# Point mutations in a minibinder against a Zixibacteria thioredoxin domain-containing protein

The target was a thioredoxin domain-containing protein from unclassified candidate division Zixibacteria.

Target sequence: MAQEKLAVGDNVPDFKLPYATKDTIVFEGMSSRDLAGKTYVLAFYPADWSGGCTREVCTFRDALADFDELNVTVLGVSVDSPFSHRKWAREENLNFKLLSDQTHKFGKAMGVYNEERGVFSRSTFVIGPDGKVKYVDYDYSVRDNQDFEALKATLAVE

Starting binder sequence: SEEELSEEERERRREARREYMREYLKNFPEHMRRRLRLLDLGVSTEQVVKSMKAELEDFEEFLKEQ

Predicted structure:
Amino acid sequence: MAQEKLAVGDNVPDFKLPYATKDTIVFEGMSSRDLAGKTYVLAFYPADWSGGCTREVCTFRDALADFDELNVTVLGVSVDSPFSHRKWAREENLNFKLLSDQTHKFGKAMGVYNEERGVFSRSTFVIGPDGKVKYVDYDYSVRDNQDFEALKATLAVE
Amino acid sequence: SEEELSEEERERRREARREYMREYLKNFPEHMRRRLRLLDLGVSTEQVVKSMKAELEDFEEFLKEQ
Repeated sequence: MAQEKLAVGDNVPDFKLPYATKDTIVFEGMSSRDLAGKTYVLAFYPADWSGGCTREVCTFRDALADFDELNVTVLGVSVDSPFSHRKWAREENLNFKLLSDQTHKFGKAMGVYNEERGVFSRSTFVIGPDGKVKYVDYDYSVRDNQDFEALKATLAVE
Repeated sequence: SEEELSEEERERRREARREYMREYLKNFPEHMRRRLRLLDLGVSTEQVVKSMKAELEDFEEFLKEQ
């Protein structure tokens, strides 16, 4: 049973979540308040270590310079632990933060939690400096680059 | 950087770590059971075993870094 989906113009729900990179784990976490004033991407995905999710994060990794040039932070989000995140980030040489929503409360508030499977549906959001949703894709596909290019095109207009 | 953190901030980080670790250990079976859901997502058995080993290895490495 999914939560109500967000629309462009809605406020991002508050969050504070542990995160990892290939180099570190930060248990204090990152909060939505730490991101105030910034544009950022939330890339929700089902699970670390799956082939589809690996293709997705590697696509973001390979294009991270484009996001950096636009001053846009990329954050991956899944139900996985920071220990899983850090090891996966090391194996795939990921260069952005992975947030751990182990209680799935943030994903439910964002409308992306699949109760039956216990993981997030693959979705992407752009959150603006004012904390409002600027772009949302609840059905992000890793089969080709169309959804990824649509995301990038949205950021380039700004 | 960490080297510029006040002693108060260092203690908050240590407490956040301890609190997280208590919950992680309490819920450890569920964390490992979550790995089995990868089979439902089409991940091979070999890759599922790899993912479980990887998480445990990182956790063990983390404990040694303390």

All structures and effects described here were computed, and none rests on a binding measurement.

## 1. Ala16Val

Ala16Val, in the binder's first helix, strengthened the modelled interaction and became the incumbent, the best design so far. Alanine had touched only target Glu28, whereas valine also reached target Phe27. The branched side chain probably helped by covering more of that aromatic ring.

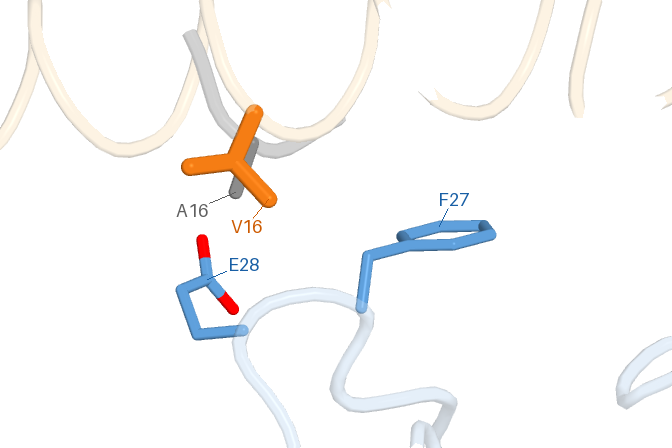
Ala16Val beside target Phe27 and Glu28, with the old side chain in gray, the new one in orange and target residues in blue. Only one of the repeated predictions is pictured each time, with dashes for its possible hydrogen bonds; the discussion ignores those that don't recur across predictions.

## 2. Leu41Tyr

Predicted binding was essentially unchanged by Leu41Tyr, late in the first helix, and the incumbent stayed. Like leucine, tyrosine lay against target Arg117, and it also contacted target Glu116 and hydrogen-bonded to its backbone. Offsetting changes may have cancelled any benefit: binder Glu9 came near the like-charged target Glu28, and binder His31 lost its hydrogen bond to target Gln102.

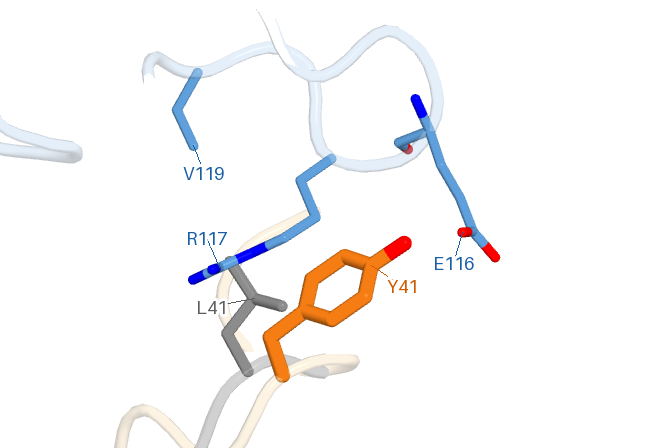
Leu41Tyr with target Glu116, Arg117 and Val119.

## 3. Arg17Lys

Arg17Lys left the modelled interaction about as strong as the incumbent's and was not kept. Both first-helix side chains rested against target Phe27. Each carries a positive charge on a flexible hydrocarbon stem, and either stem apparently served to cover the ring.

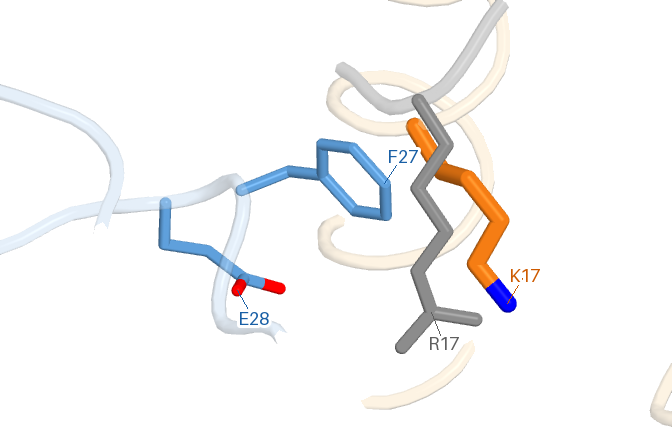
Arg17Lys near target Phe27 and Glu28.

## 4. Tyr20Trp

Tyr20Trp was predicted to diminish binding and was discarded. From the first helix, tyrosine had contacted target Pro18, Phe27, Pro82, Phe83 and Gln102, with a hydrogen bond to the last. Tryptophan retained only Pro18 and Phe27, while binder Val16 lost target Phe27 and binder Met21 lost target Phe83. The larger indole seemed to fit this site poorly and to disturb its neighbors.

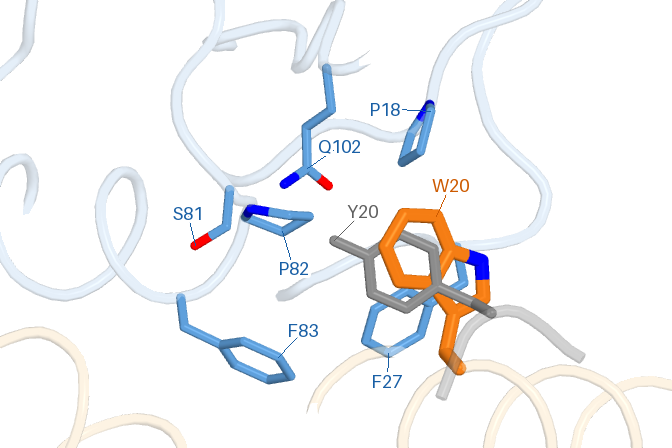
Tyr20Trp among target Pro18, Phe27, Pro82, Phe83 and Gln102.

## 5. Asp58Glu

In the second helix, Asp58Glu made no appreciable difference to predicted binding, so aspartate remained. Glutamate preserved the contacts with target Phe83, Arg86 and Lys87, including the salt bridge to Arg86. It reached target Ile25 but gave up a salt bridge to target Arg90. The longer side chain was probably tolerated because it still presented an acid to this basic stretch of target helix.

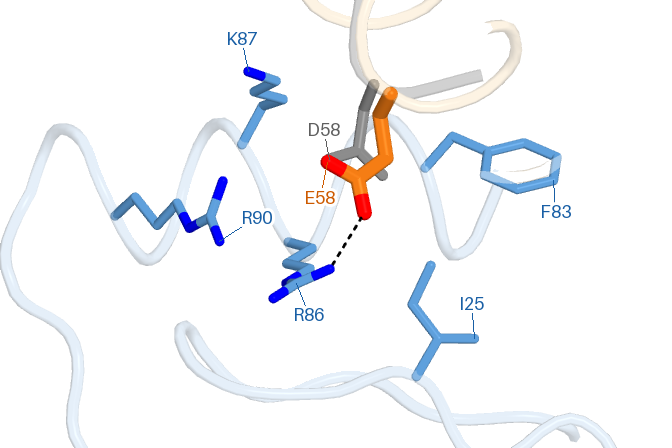
Asp58Glu with target Ile25, Phe83, Arg86, Lys87 and Arg90.

## 6. Phe59Met

The modelled interaction held steady with Phe59Met, and the incumbent was retained. Methionine took over the contact between this second-helix position and target Phe83. A flexible nonpolar side chain thus appeared to do as well here as an aromatic ring.

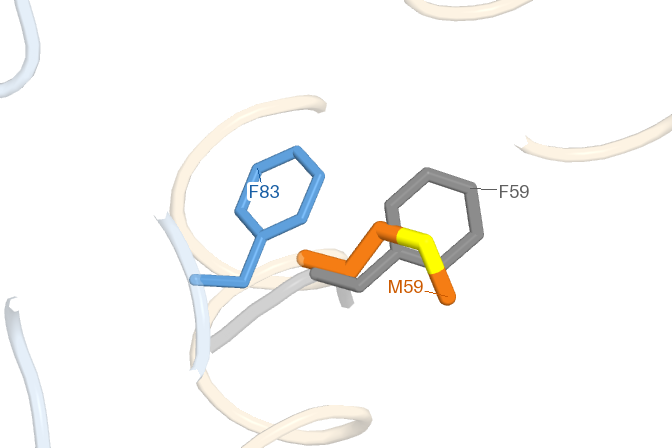
Phe59Met next to target Phe83.

## 7. Leu38Glu

Leu38Glu neither boosted nor diminished predicted binding and was set aside. Leucine, in the first helix, had rested against target Ala47, which glutamate only grazed. Binder Arg34 meanwhile gained a salt bridge to target Asp80, possibly compensating for the reduced nonpolar contact.

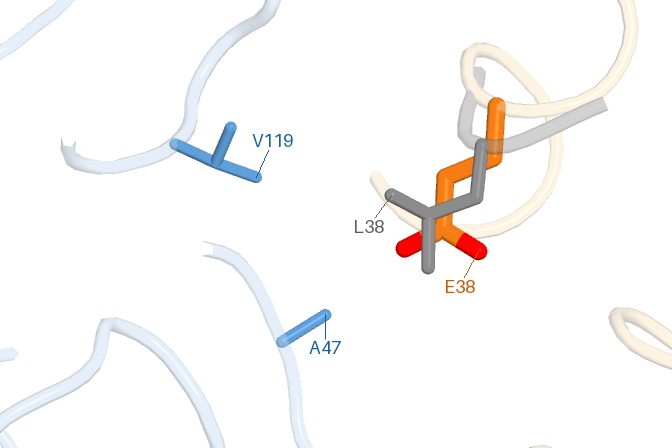
Leu38Glu near target Ala47 and Val119.

## 8. Glu61Asn

With Glu61Asn the modelled interaction grew stronger, and this mutant became the incumbent. The second-helix glutamate had formed a salt bridge with target Arg90, whereas asparagine made no persistent contact with the target. Binder Glu57 settled against target Lys87, but binder Tyr20, Met21 and His31 each lost interactions. These contacts did not explain the gain, although the Arg90 salt bridge was evidently dispensable.

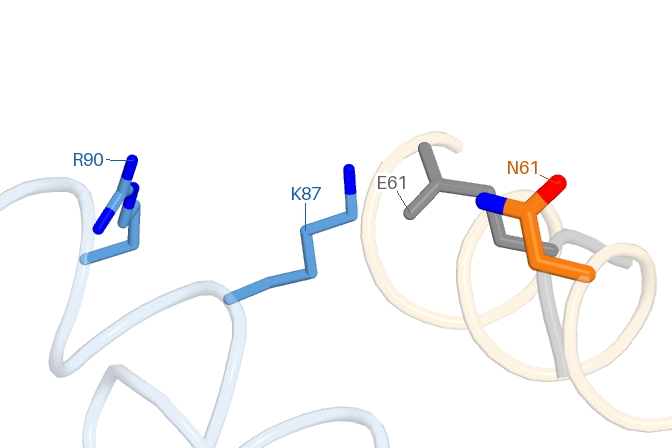
Asn replacing binder Glu61, shown with target Lys87 and Arg90.

## 9. Asp58Phe

Asp58Phe sharply weakened the modelled interaction and was rejected. Phenylalanine met target Ile25, Phe27 and Phe83, but lacked aspartate's salt bridge to target Arg86 and its contact with target Lys87. Nearby, binder Ala54 parted from target Trp49, and binder Glu55 from target Ser84. Since glutamate had been tolerated here, the missing charge, the bulk of the ring or both were the likely cause.

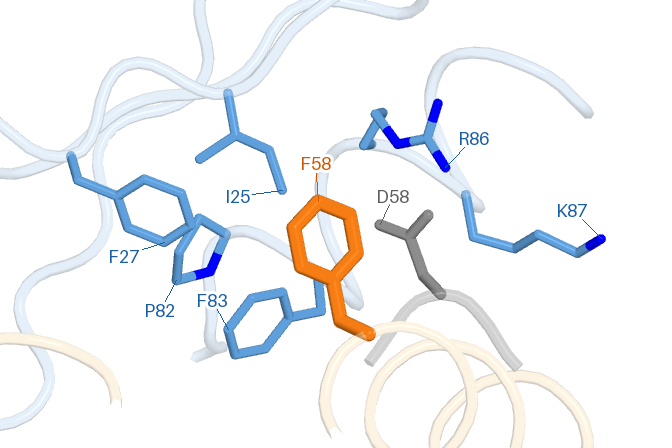
Asp58Phe with target Ile25, Phe27, Phe83, Arg86 and Lys87.

## 10. Tyr24Val

Tyr24Val was predicted to diminish binding greatly, and the incumbent stood. The first-helix tyrosine had lain against target Phe83. The mutant could not be placed on the target with confidence, so its contacts were unknown. Valine may have been too short to replace the aromatic contact, and it also favors helices less.

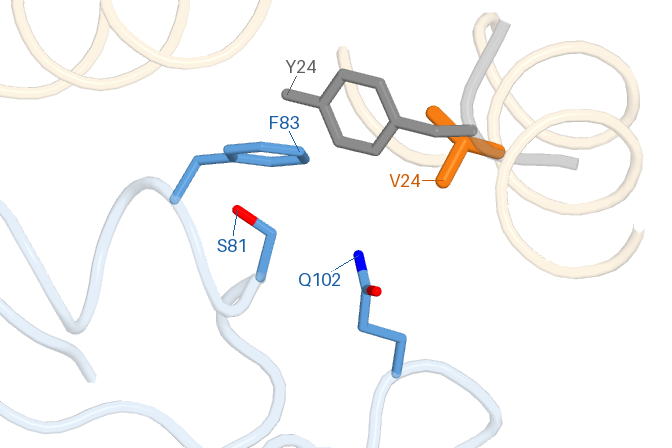
Tyr24Val with target Ser81, Phe83 and Gln102.

## 11. Glu57Met

A weaker modelled interaction followed Glu57Met, which was not carried forward. From the second helix, glutamate had both lain alongside target Lys87 and formed a salt bridge with it. Uncharged methionine made only marginal contact, suggesting that this position contributed through charge pairing.

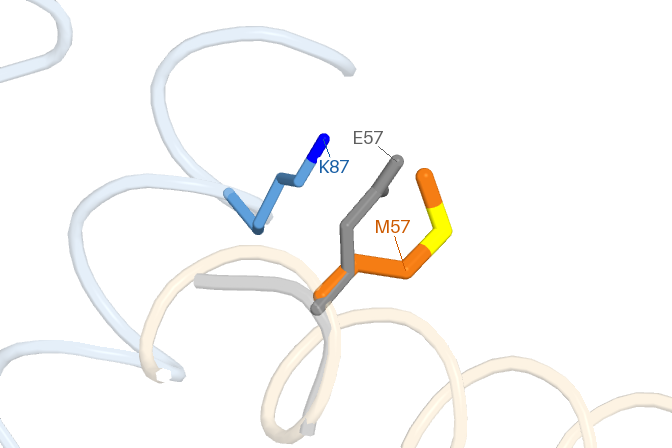
Glu57Met beside target Lys87.

## 12. Glu55Ser

Predicted binding fell steeply with Glu55Ser, and the mutant was dropped. The second-helix glutamate had hydrogen-bonded to target Ser81 and contacted target Phe83 and Ser84. Serine held no lasting contact with the target. Although it can also form hydrogen bonds, it presumably lacked the reach to do so here.

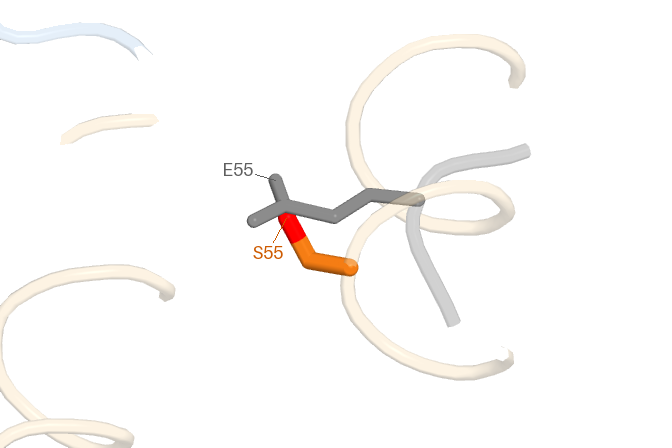
Glu55Ser, with the earlier binder superimposed on the mutant's pose and no target residue near enough to be drawn.

## 13. Asp58Trp

Asp58Trp made the modelled interaction far weaker and left the incumbent in place. Like phenylalanine, tryptophan exchanged the Arg86 salt bridge and Lys87 contact on the target for contacts with Ile25 and Phe27, while keeping Phe83. Binder Ala54 and Glu55 again lost target Trp49 and Ser84, respectively. The repeated pattern suggested that added nonpolar surface could not substitute for a compact acid.

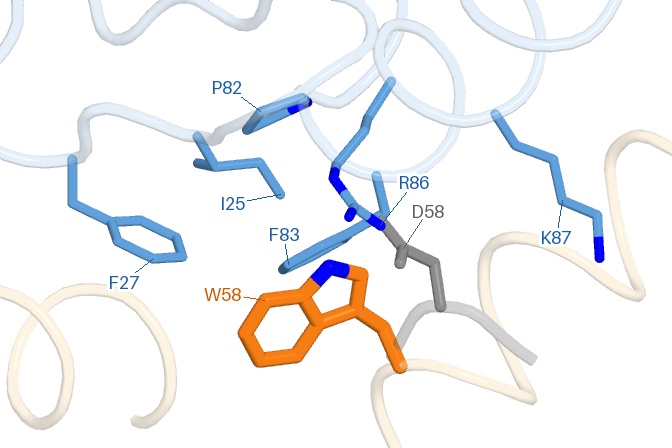
Asp58Trp with target Ile25, Phe27, Phe83, Arg86 and Lys87.

## 14. Leu41Ile

Leu41Ile was predicted to diminish binding and was not adopted. In this incumbent, leucine touched target Pro46. Isoleucine lay against target Arg117 instead, and binder Gln47 lost its contact with target Trp49. Branching closer to the backbone may have shifted the local fit, but these modest changes offered no firm explanation.

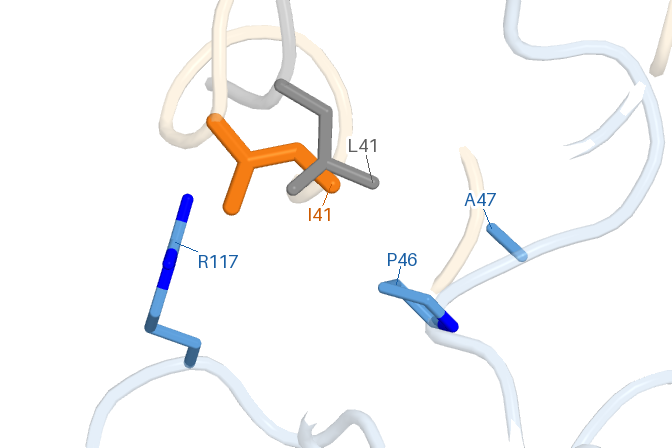
Leu41Ile near target Pro46, Ala47 and Arg117.

## 15. Arg17Tyr

Arg17Tyr caused a large drop in predicted binding and was discarded. Tyrosine still contacted target Phe27, but contacts rearranged across the interface. Among those lost were binder Tyr20 with target Gln102, binder Ala54 with target Trp49, and binder Glu55 with target Phe83. Because lysine had been tolerated, the position appeared to prefer a flexible, positive side chain to a rigid ring.

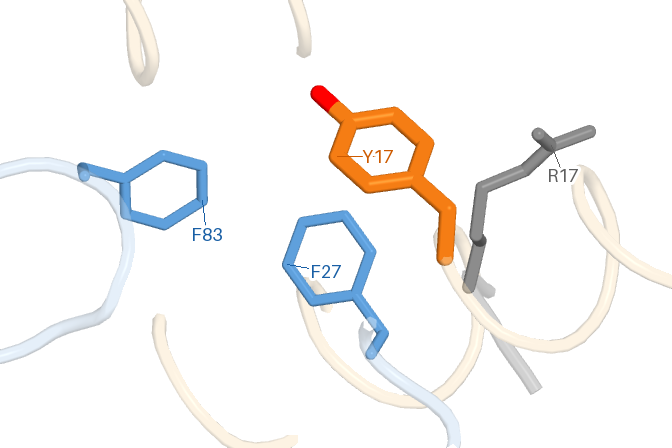
Arg17Tyr with target Phe27 and Phe83.

## 16. Ser51Gly

Ser51Gly was predicted to boost binding and became the incumbent. Serine, in the second helix, had sat against target Trp49, which glycine scarcely reached. Elsewhere, binder Tyr20 regained target Pro18, and binder His31 recovered its hydrogen bond to target Gln102. Glycine usually destabilizes a helix, but removing the side chain beside the bulky indole may have let the binder seat more comfortably.

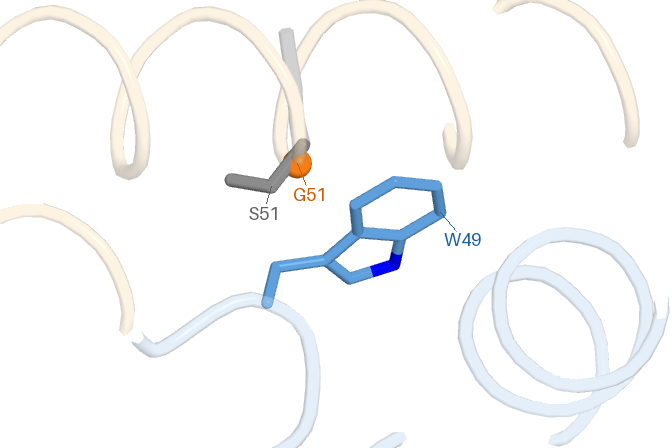
Ser51Gly beside target Trp49.

## 17. Tyr20Phe

Tyr20Phe had no clear effect on the modelled interaction, so tyrosine was kept. Phenylalanine maintained the contacts with target Pro18, Phe27, Pro82 and Phe83, but had no hydroxyl to bond with target Gln102. Together with the tryptophan result, this suggested that the fit of a six-membered ring mattered more than the hydrogen bond.

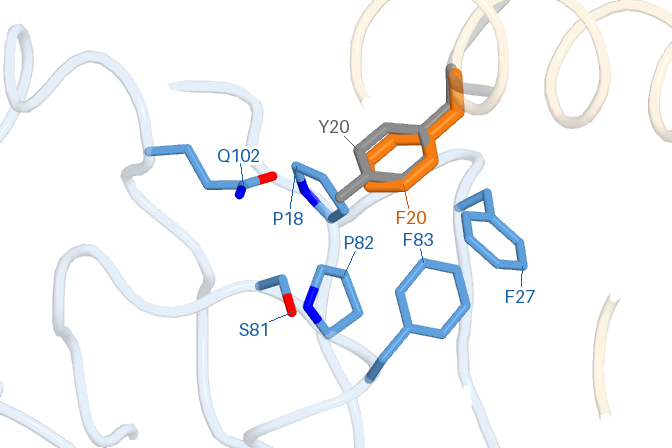
Tyr20Phe among target Pro18, Phe27, Pro82, Phe83 and Gln102.

## 18. Leu41Ile

Introduced into the incumbent that now carried Gly51, Leu41Ile left predicted binding about the same and was not retained. This time leucine and isoleucine both lay against target Arg117, although binder His31 and Arg34 lost hydrogen bonds to target Gln102 and the Val79 backbone, respectively. The mutation's earlier cost may therefore have depended on the surrounding sequence and on how leucine was seated.

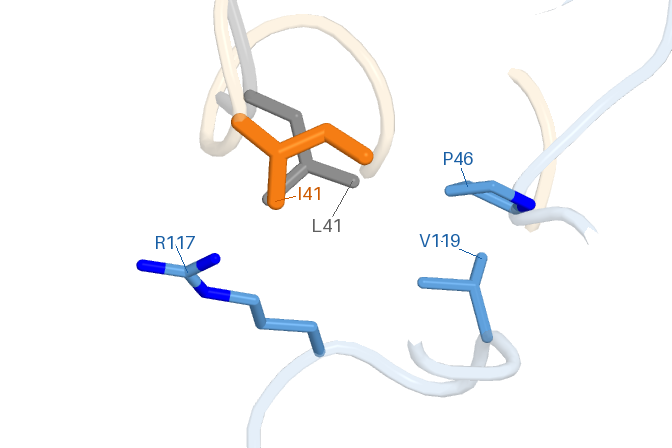
Leu41Ile near target Pro46, Arg117 and Val119.

## 19. Phe62Val

The modelled interaction became stronger with Phe62Val, and the mutant replaced the incumbent. Near the end of the second helix, valine kept phenylalanine's contacts with target Phe27 and Phe83. No new contact accounted for the improvement, though a smaller nonpolar side chain may have fitted more easily against these rings.

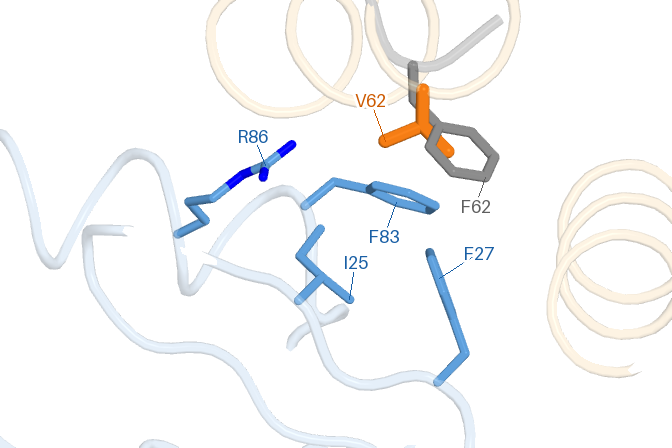
Phe62Val with target Ile25, Phe27, Phe83 and Arg86.

## The resulting design

The best design overall was Ala16Val+Ser51Gly+Glu61Asn+Phe62Val. It was predicted to bind far more strongly than the starting binder, and its interface was modelled with confidence.

Final binder sequence: SEEELSEEERERRREVRREYMREYLKNFPEHMRRRLRLLDLGVSTEQVVKGMKAELEDFENVLKEQ

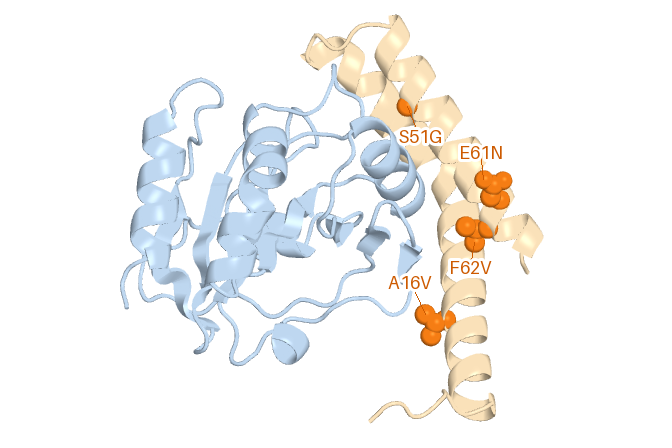
The whole final complex, with the target in pale blue, the binder in pale orange and side chains that differ from the start as orange spheres.

## What the predictions favored

The predictions favored close nonpolar coverage of target Phe27 and Phe83, supplied by binder positions 16, 17, 20, 21, 24, 59 and 62. Valine suited 16 and 62, arginine or lysine suited 17, and phenylalanine or methionine suited 59. Position 20 accepted tyrosine or phenylalanine, and position 24 did best with its tyrosine.

Along the adjoining target surface, they favored acids on the binder's second helix: Glu55 reaching target Ser81, Glu57 paired with target Lys87, and aspartate or glutamate at 58 paired with target Arg86. Neutral asparagine was preferred at 61, and glycine over serine at 51, beside target Trp49. Nothing tried improved on binder Leu38 or Leu41. The final model also contained salt bridges from binder Arg13, Arg35 and Lys50 to target Glu28, Asp80 and Glu91, respectively, and hydrogen bonds from binder Arg34 to the target backbone, but these positions were never varied.

The changes to avoid, according to the predictions, were large rings at binder positions 17 and 58, tryptophan at 20, short side chains at 24 and 55, and loss of the charge at 57. Modest side chains that fitted the nonpolar patch, together with well-placed acids beside it, were favored over added bulk.